Student: What are the two sequences?

Tutor: The target is the bacterial toxin HicA: MDHRHRKVLHALFAHPVSGNINFTSVQHMLTELGADIDNRSGARIGVTLKGHTVVFHHAHKTLPVEEVLQVKKFLTDSGIDPADYPV

The starting binder is a nanobody, numbered sequentially along its chain: QVQLVESGGGLVQAGGSLRLSCAASGSISSDGTKGWYRQAPGKQRELVATISSDGGTYYADSVKGRFTISRDNAKNTVYLQMNSLKPEDTAVYYCRHLYMEDGELVKYWGQGTQVTVSS

The two are predicted to dock like this:
């Protein structure tokens, strides 16, 4: 995975939780991890990674804290640990 | 405090089968992902298989069709059934549990079990 995307992954798990993470950067990082992204009706986005599927509702250019937590949980449920992608 | 203990490793001839078990000692979340990783001498640890809390599975290309991950939640145990073993599968096999608790990533690694496949 590209170093810029490794930085996005680590930013998602940073303390305190960042409210300054761009959703498009997260989408590119997810795609480089091998995720399949499916644009659905409305603001819904289906994401499948390592056999795990979730639907996000996305309405903002930057992720609010609640969405950062949802993305962190999805990554964890998909078996992704930032420690495996050192920056 | 949780500990993961792998068992079922050993020496087996090519074409043979082994079943690895990973038992958790203590209370562990049923959420998140459980998986198997392996590390051969001089190589980086690599993903073998994962099973998520919703039952979704993932396999590395090198083991697809030969290995099967499964779990028994009542026993807090995860299994790896390894069929059609090859010398290239020789490694220390580790289990890992990964989940979110109160917005924090929690992970546990086992100590590993040796699998040796002779030609």
């Amino acid at each position: 995975m590209d170093h810029r995307h490794r930085k996005v992954l680590h930013a998602l798990f940073a303390h305190p939780v960042s409210g300054n993470i761009n959703f498009t950067s997260v989408q590119h990082m997810l795609t480089e991890l091998g995720a399949d992204i499916d644009n659905r009706s409305g603001a819904r986005i289906g994401v499948t990674l390592k056999g795990h599927t979730v639907v996000f509702h996305h309405a903002h250019k930057t992720l609010p804290v609640e969405e950062v937590l949802q993305v962190k949980k999805f990554l964890t449920d998909s078996g992704i640990d930032p420690a495996d992608y050192p920056v | 405090q949780v500990q993961l203990v792998e068992s079922g490793g050993g020496l087996v001839q090519a074409g043979g089968s082994l079943r690895l078990s990973c038992a958790a000692s203590g209370s562990i979340s049923s959420d998140g992902t459980k998986g198997w990783y392996r590390q051969a001498p001089g190589k980086q640890r690599e993903l073998v298989a994962t099973i998520s809390s919703d039952g979704g599975t993932y396999y590395a290309d090198s083991v697809k069709g030969r290995f099967t991950i499964s779990r028994d939640n009542a026993k807090n145990t995860v299994y790896l059934q390894m069929n059609s073993l090859k010398p290239e599968d020789t490694a220390v096999y580790y289990c890992r549990h990964l989940y979110m608790e109160d917005g924090e990533l929690v992970k546990y690694w086992g100590q590993g079990t040796q699998v040796t496949v002779s030609s």

Student: Where does it sit?

Tutor: On a helix and the loop after it, roughly target Lys72 to Asp84. CDR1 and CDR3 cover that stretch, while CDR2 reaches target Lys50 and His52. All structures and outcomes here are model predictions, with nothing measured.

Student: How do lysine in place of Thr57 and glutamine in place of Tyr58 affect recognition of the target?

Tutor: Predicted recognition suffers badly. In CDR2, Thr57 grazes target Lys50 and Gly51, but lysine finds no lasting partner. Glutamine still rests against Lys50, perhaps less well than a broad aromatic ring.

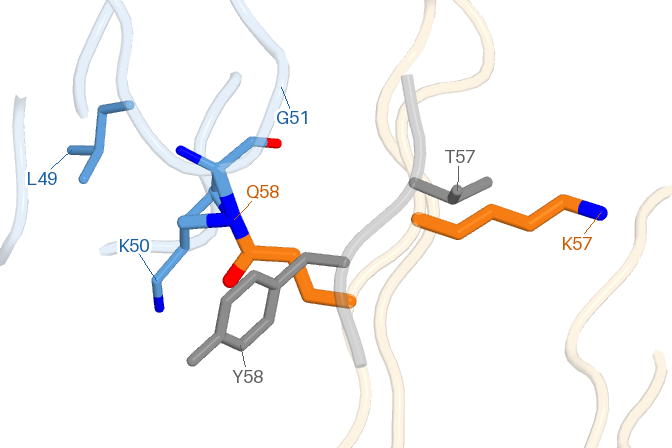
Binder Lys57 and Gln58 near target Lys50 and Gly51, with old side chains gray, new ones orange and target residues blue. The close-ups each come from a single predicted structure, whose polar contacts are dashed; a bond that most other predictions lack is treated as absent in the text.

Student: What do glycine in place of Asp102 and methionine in place of Leu105 do to affinity?

Tutor: They raise predicted affinity, and both are kept. Position 102 in CDR3 has no steady contact either way. Methionine retains leucine's contacts with target Phe13 and Asp81 and adds Thr76 and Pro82. Its flexible chain may fit that patch better, though neither mutation is tested alone.

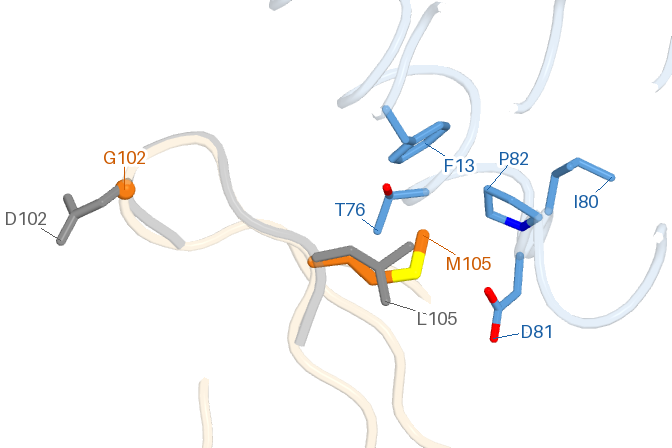
Binder Met105 and Gly102, with target Phe13, Thr76, Asp81 and Pro82.

Student: Should I prioritize isoleucine in place of Ser52 with alanine in place of Gly56?

Tutor: No, predicted binding falls sharply. The original CDR2 residues lightly brush the target, serine at His52 and Asp77, glycine at Gly51. The variant cannot be placed confidently, so crowding is only a guess.

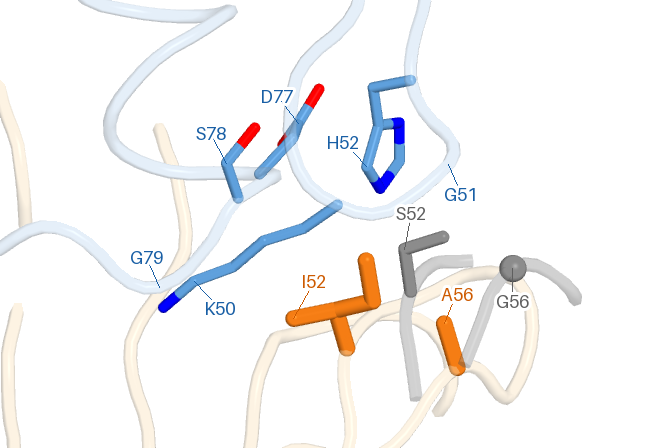
Binder Ile52 and Ala56 near target Gly51, His52 and Asp77.

Student: With leucine in place of Met100 and threonine in place of Glu104, is it worse than the best design so far?

Tutor: Yes, it is predicted to bind worse. Leucine covers target Lys72, Lys73 and Thr76 as methionine does, while the shorter threonine loses glutamate's hydrogen bond to target His15. Either CDR3 mutation could be responsible.

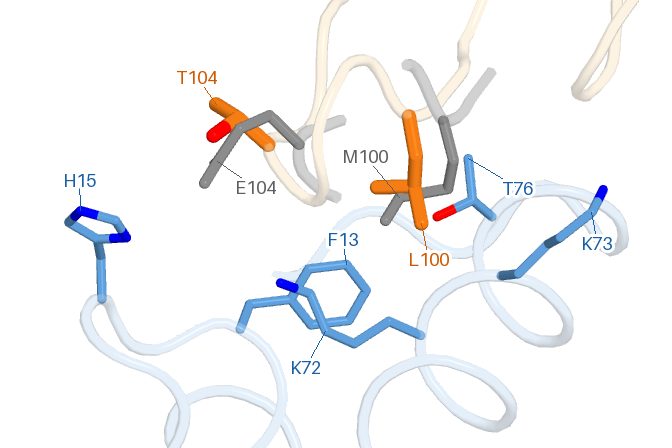
Binder Leu100 and Thr104, with target His15, Lys72, Lys73 and Thr76.

Student: Would ordering glutamate in place of Gly32 with proline in place of Leu98 give me a better binder?

Tutor: No, a far worse one is expected, with no reliable pose. Gly32 in CDR1 lies beside target Asp77, where a side chain may not fit. Leu98 rests on target Thr76 and Gly79, and proline could distort CDR3.

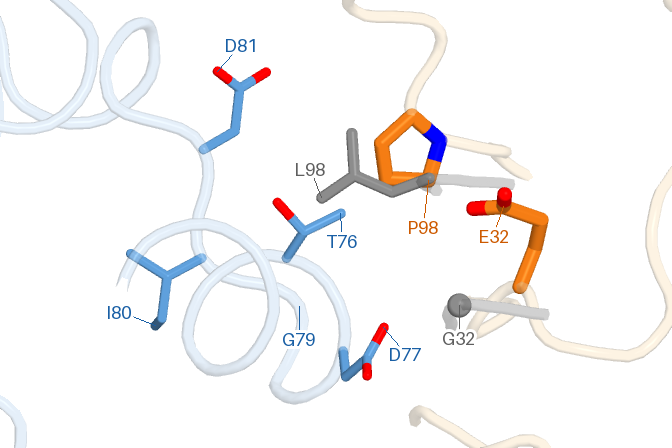
Binder Glu32 and Pro98 laid onto the earlier pose, near target Thr76, Asp77 and Gly79.

Student: Are glutamate in place of Asp54 and glycine in place of Lys107 likely to reinforce the interaction?

Tutor: No, they are predicted to undermine it severely. Position 54 loses its hydrogen bond to target His52, and glycine gives up the salt bridge to target Asp81. Binder Thr33 and Arg96 also lose hydrogen bonds to the target's backbone.

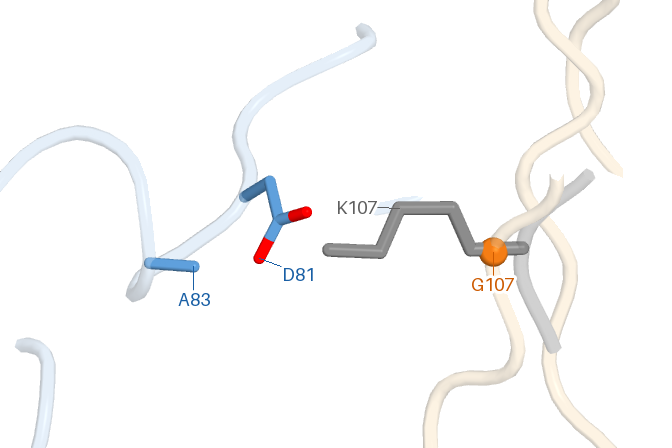
Binder Gly107 beside target Asp81 and Ala83.

Student: How does recognition change with leucine in place of Thr33 and lysine in place of Arg96?

Tutor: It suffers in the prediction. Leucine cannot form threonine's hydrogen bonds to the backbone of target Thr76 and Asp77. Arginine's forked tip engages target Gly79, Asp81 and Asp84, whereas lysine holds only Asp81.

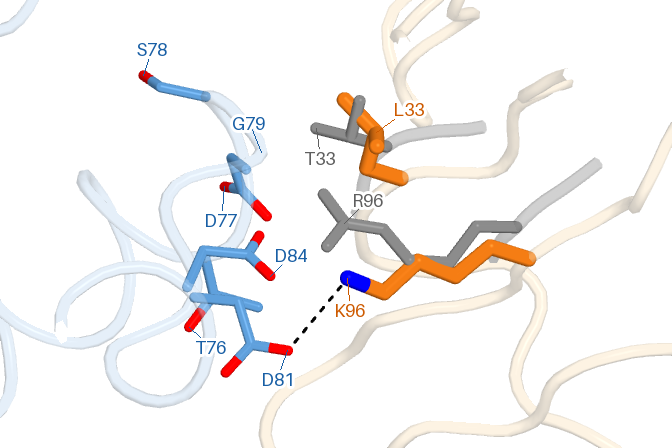
Binder Leu33 and Lys96, with target Thr76 to Gly79, Asp81 and Asp84.

Student: What happens to affinity with serine in place of Thr33 and arginine in place of Lys34?

Tutor: Predicted affinity rises, and both carry forward. Serine hydrogen-bonds to the backbone of target Thr76 and Gly79 rather than Thr76 and Asp77, and binder Ser52 now settles against target His52. Dropping a methyl group may ease the fit, though position 34, without steady contacts, could help indirectly.

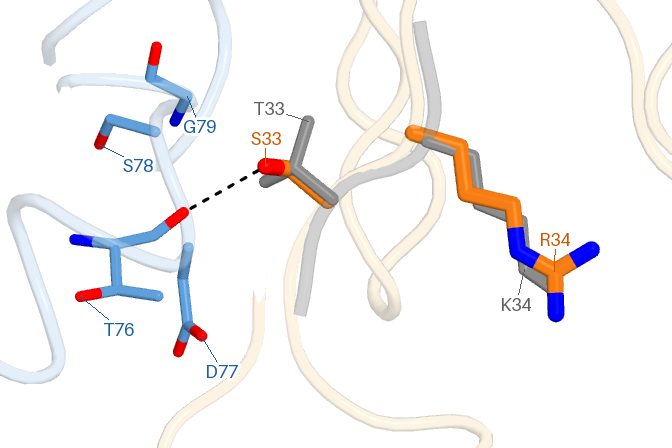
Binder Ser33 and Arg34 near target Thr76 to Gly79.

Student: Do methionine in place of Gly32 and isoleucine in place of Leu98 deserve priority?

Tutor: No, predicted binding drops steeply. Isoleucine adds target Thr76 to the Gly79 contact, but position 32 loses its backbone hydrogen bond to target Asp77, and both of binder Ser33's hydrogen bonds go. Perhaps CDR1 is displaced.

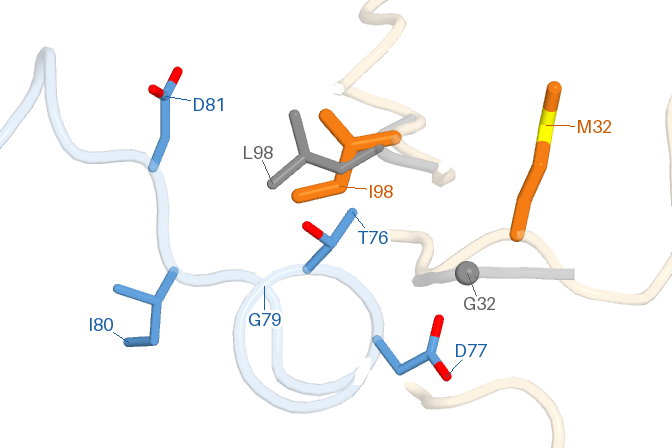
Binder Met32 and Ile98, with target Thr76, Asp77 and Gly79.

Student: Is the binder worse with threonine in place of Ser30 and valine in place of Gly103?

Tutor: No, it is predicted to bind better, and becomes the best design so far. Position 30 stays clear of the target. Valine keeps the backbone hydrogen bond to target Lys72 and adds a hydrophobic contact with Leu69, a plausible source of the gain.

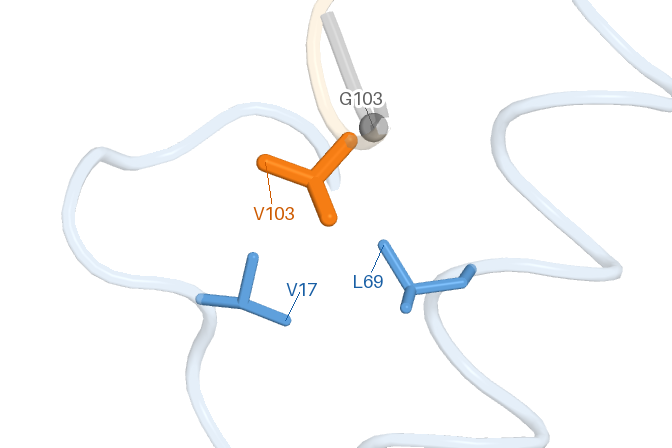
Binder Val103 beside target Val17 and Leu69.

Student: Would I get a better binder by ordering arginine in place of Gly32 with proline in place of Ser52?

Tutor: No, a much worse one is predicted. Proline still touches target His52, but arginine forms no steady contact, even with acidic target Asp77 nearby. Binder Asp31 loses its salt bridge to target Lys73, and binder Ser33 its bond to target Thr76, again suggesting a disturbed CDR1.

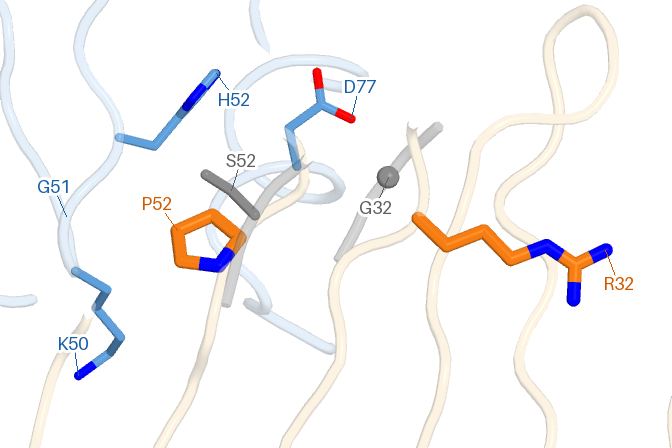
Binder Arg32 and Pro52 near target His52 and Asp77.

Student: Might glutamate in place of Thr57 and isoleucine in place of Leu98 strengthen the interaction?

Tutor: No, they are expected to weaken it. Glutamate, like threonine, only skims target Lys50 and Gly51. Isoleucine again reaches target Thr76, and again binder Ser33's hydrogen bonds vanish, now along with binder Arg96's bond to target Gly79. Branching near the backbone may upset this network.

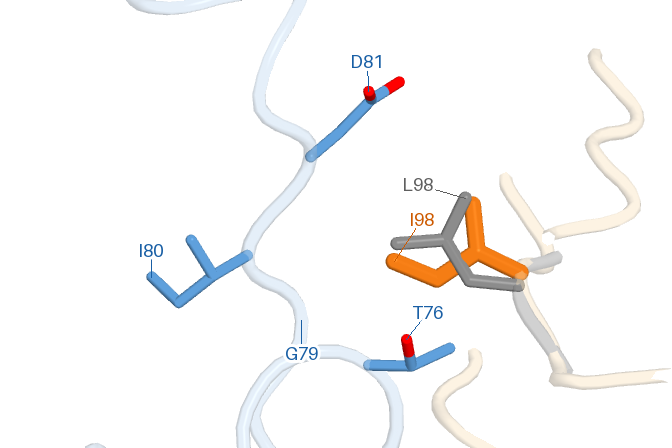
Binder Ile98 against target Thr76 and Gly79.

Student: What is the effect on recognition of glycine in place of Asp54 and asparagine in place of Glu104?

Tutor: Predicted recognition looks essentially the same, so neither is kept. The hydrogen bond to target His52 goes, while asparagine makes one to target His15, which glutamate by now only brushes. These may cancel, or both may matter little.

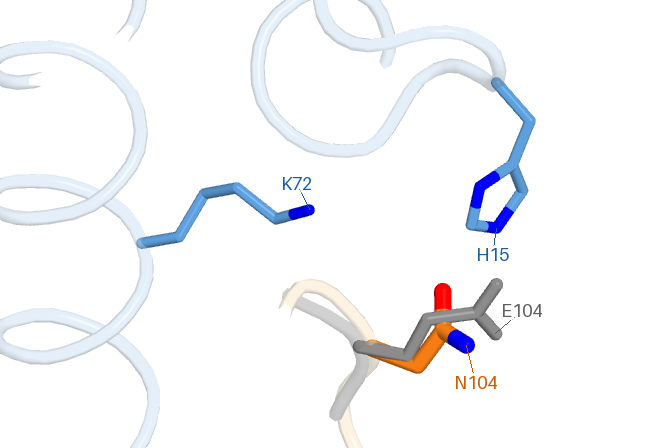
Binder Asn104 with target His15 and Lys72.

Student: Where does affinity go with threonine in place of Ser33 and aspartate in place of Tyr58?

Tutor: Down, in the prediction. Threonine trades backbone hydrogen bonds with target Thr76 and Gly79 for one with Asp77. Aspartate gains a salt bridge to target Lys50, but an exposed ion pair may be worth less than tyrosine's ring.

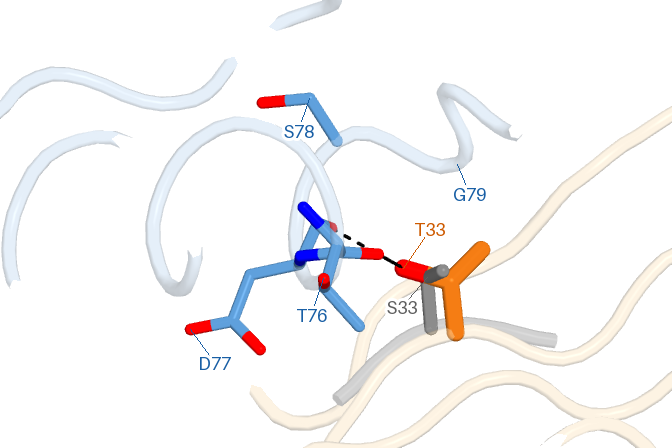
Binder Thr33 beside target Thr76 to Gly79.

Student: Should I favor alanine in place of Ser33 with asparagine in place of Tyr99?

Tutor: There is no particular reason to, as predicted binding is about unchanged. Position 99 hardly touches target Thr76 either way, and binder Asp54 gains packing on target His52. Alanine still rests on target Asp77 without serine's hydrogen bonds, so smallness may matter more than the hydroxyl.

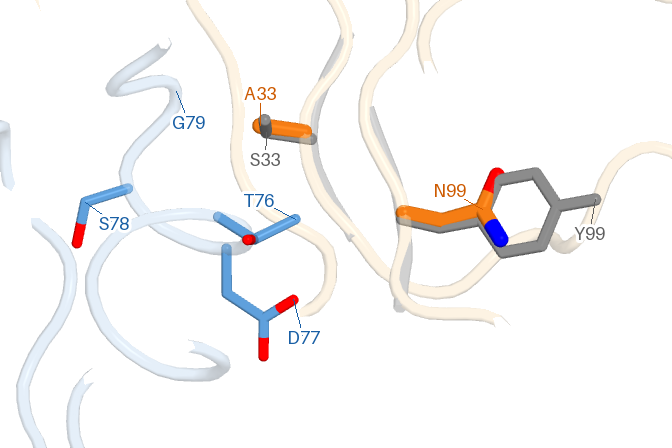
Binder Ala33 and Asn99 near target Thr76 to Gly79.

Student: Do serine in place of Leu98 and arginine in place of Lys107 make a worse binder?

Tutor: Yes, far worse by prediction. Arginine preserves the salt bridge to target Asp81, but serine no longer covers target Gly79, and binder Ser33's hydrogen bonds disappear. That suggests leucine helps seat the surrounding interface.

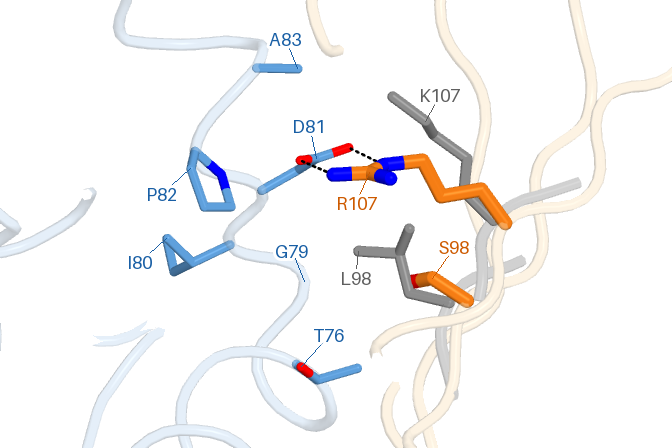
Binder Ser98 and Arg107, with target Thr76, Gly79 and Asp81.

Student: Would ordering valine in place of Ser33 with aspartate in place of Tyr58 be an upgrade?

Tutor: No, a worse binder is expected. Valine touches target Asp77 but loses serine's hydrogen bonds, and aspartate again pairs with target Lys50. Since alanine is tolerated without those bonds, valine's bulk or the missing tyrosine seems the likelier cause.

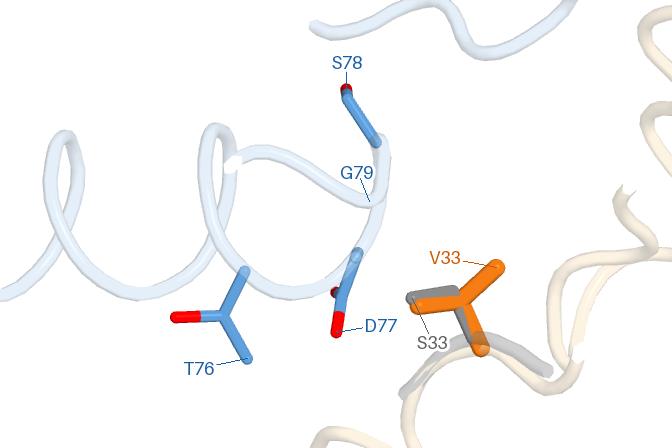
Binder Val33 beside target Thr76 to Gly79.

Student: Which design is best overall?

Tutor: The one from round ten, with Thr30, Ser33, Arg34, Gly102, Val103 and Met105. It has a confident modelled interface and is predicted to bind far better than the start: QVQLVESGGGLVQAGGSLRLSCAASGSISTDGSRGWYRQAPGKQRELVATISSDGGTYYADSVKGRFTISRDNAKNTVYLQMNSLKPEDTAVYYCRHLYMEGVEMVKYWGQGTQVTVSS

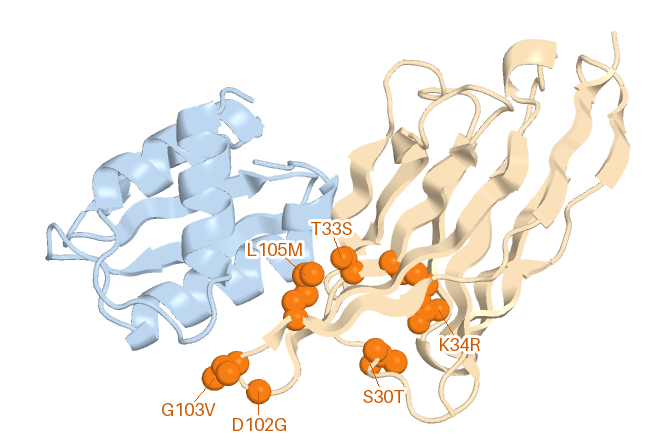
The final complex, with the target pale blue, the binder pale orange and side chains that differ from the start as orange spheres.

Student: So what does this target want from a binder?

Tutor: The predictions favor a close fit around target Thr76 to Gly79, with binder Gly32, a small serine or alanine at 33, and Leu98. They favor matched charges, with binder Arg96 and Lys107 at the target's acidic Asp81 and Asp84, and binder Asp31 at target Lys73. Nonpolar packing completes the interface: binder Met100 along the helix, Val103 on target Leu69, Met105 on target Phe13 and Tyr58 on target Lys50.

They disfavor side chains at binder position 32, bulk at 33, isoleucine or proline at 52, and replacing Leu98 or Tyr58. Because the mutations come in pairs, each preference is an inference, and an added contact alone does not guarantee better predicted binding.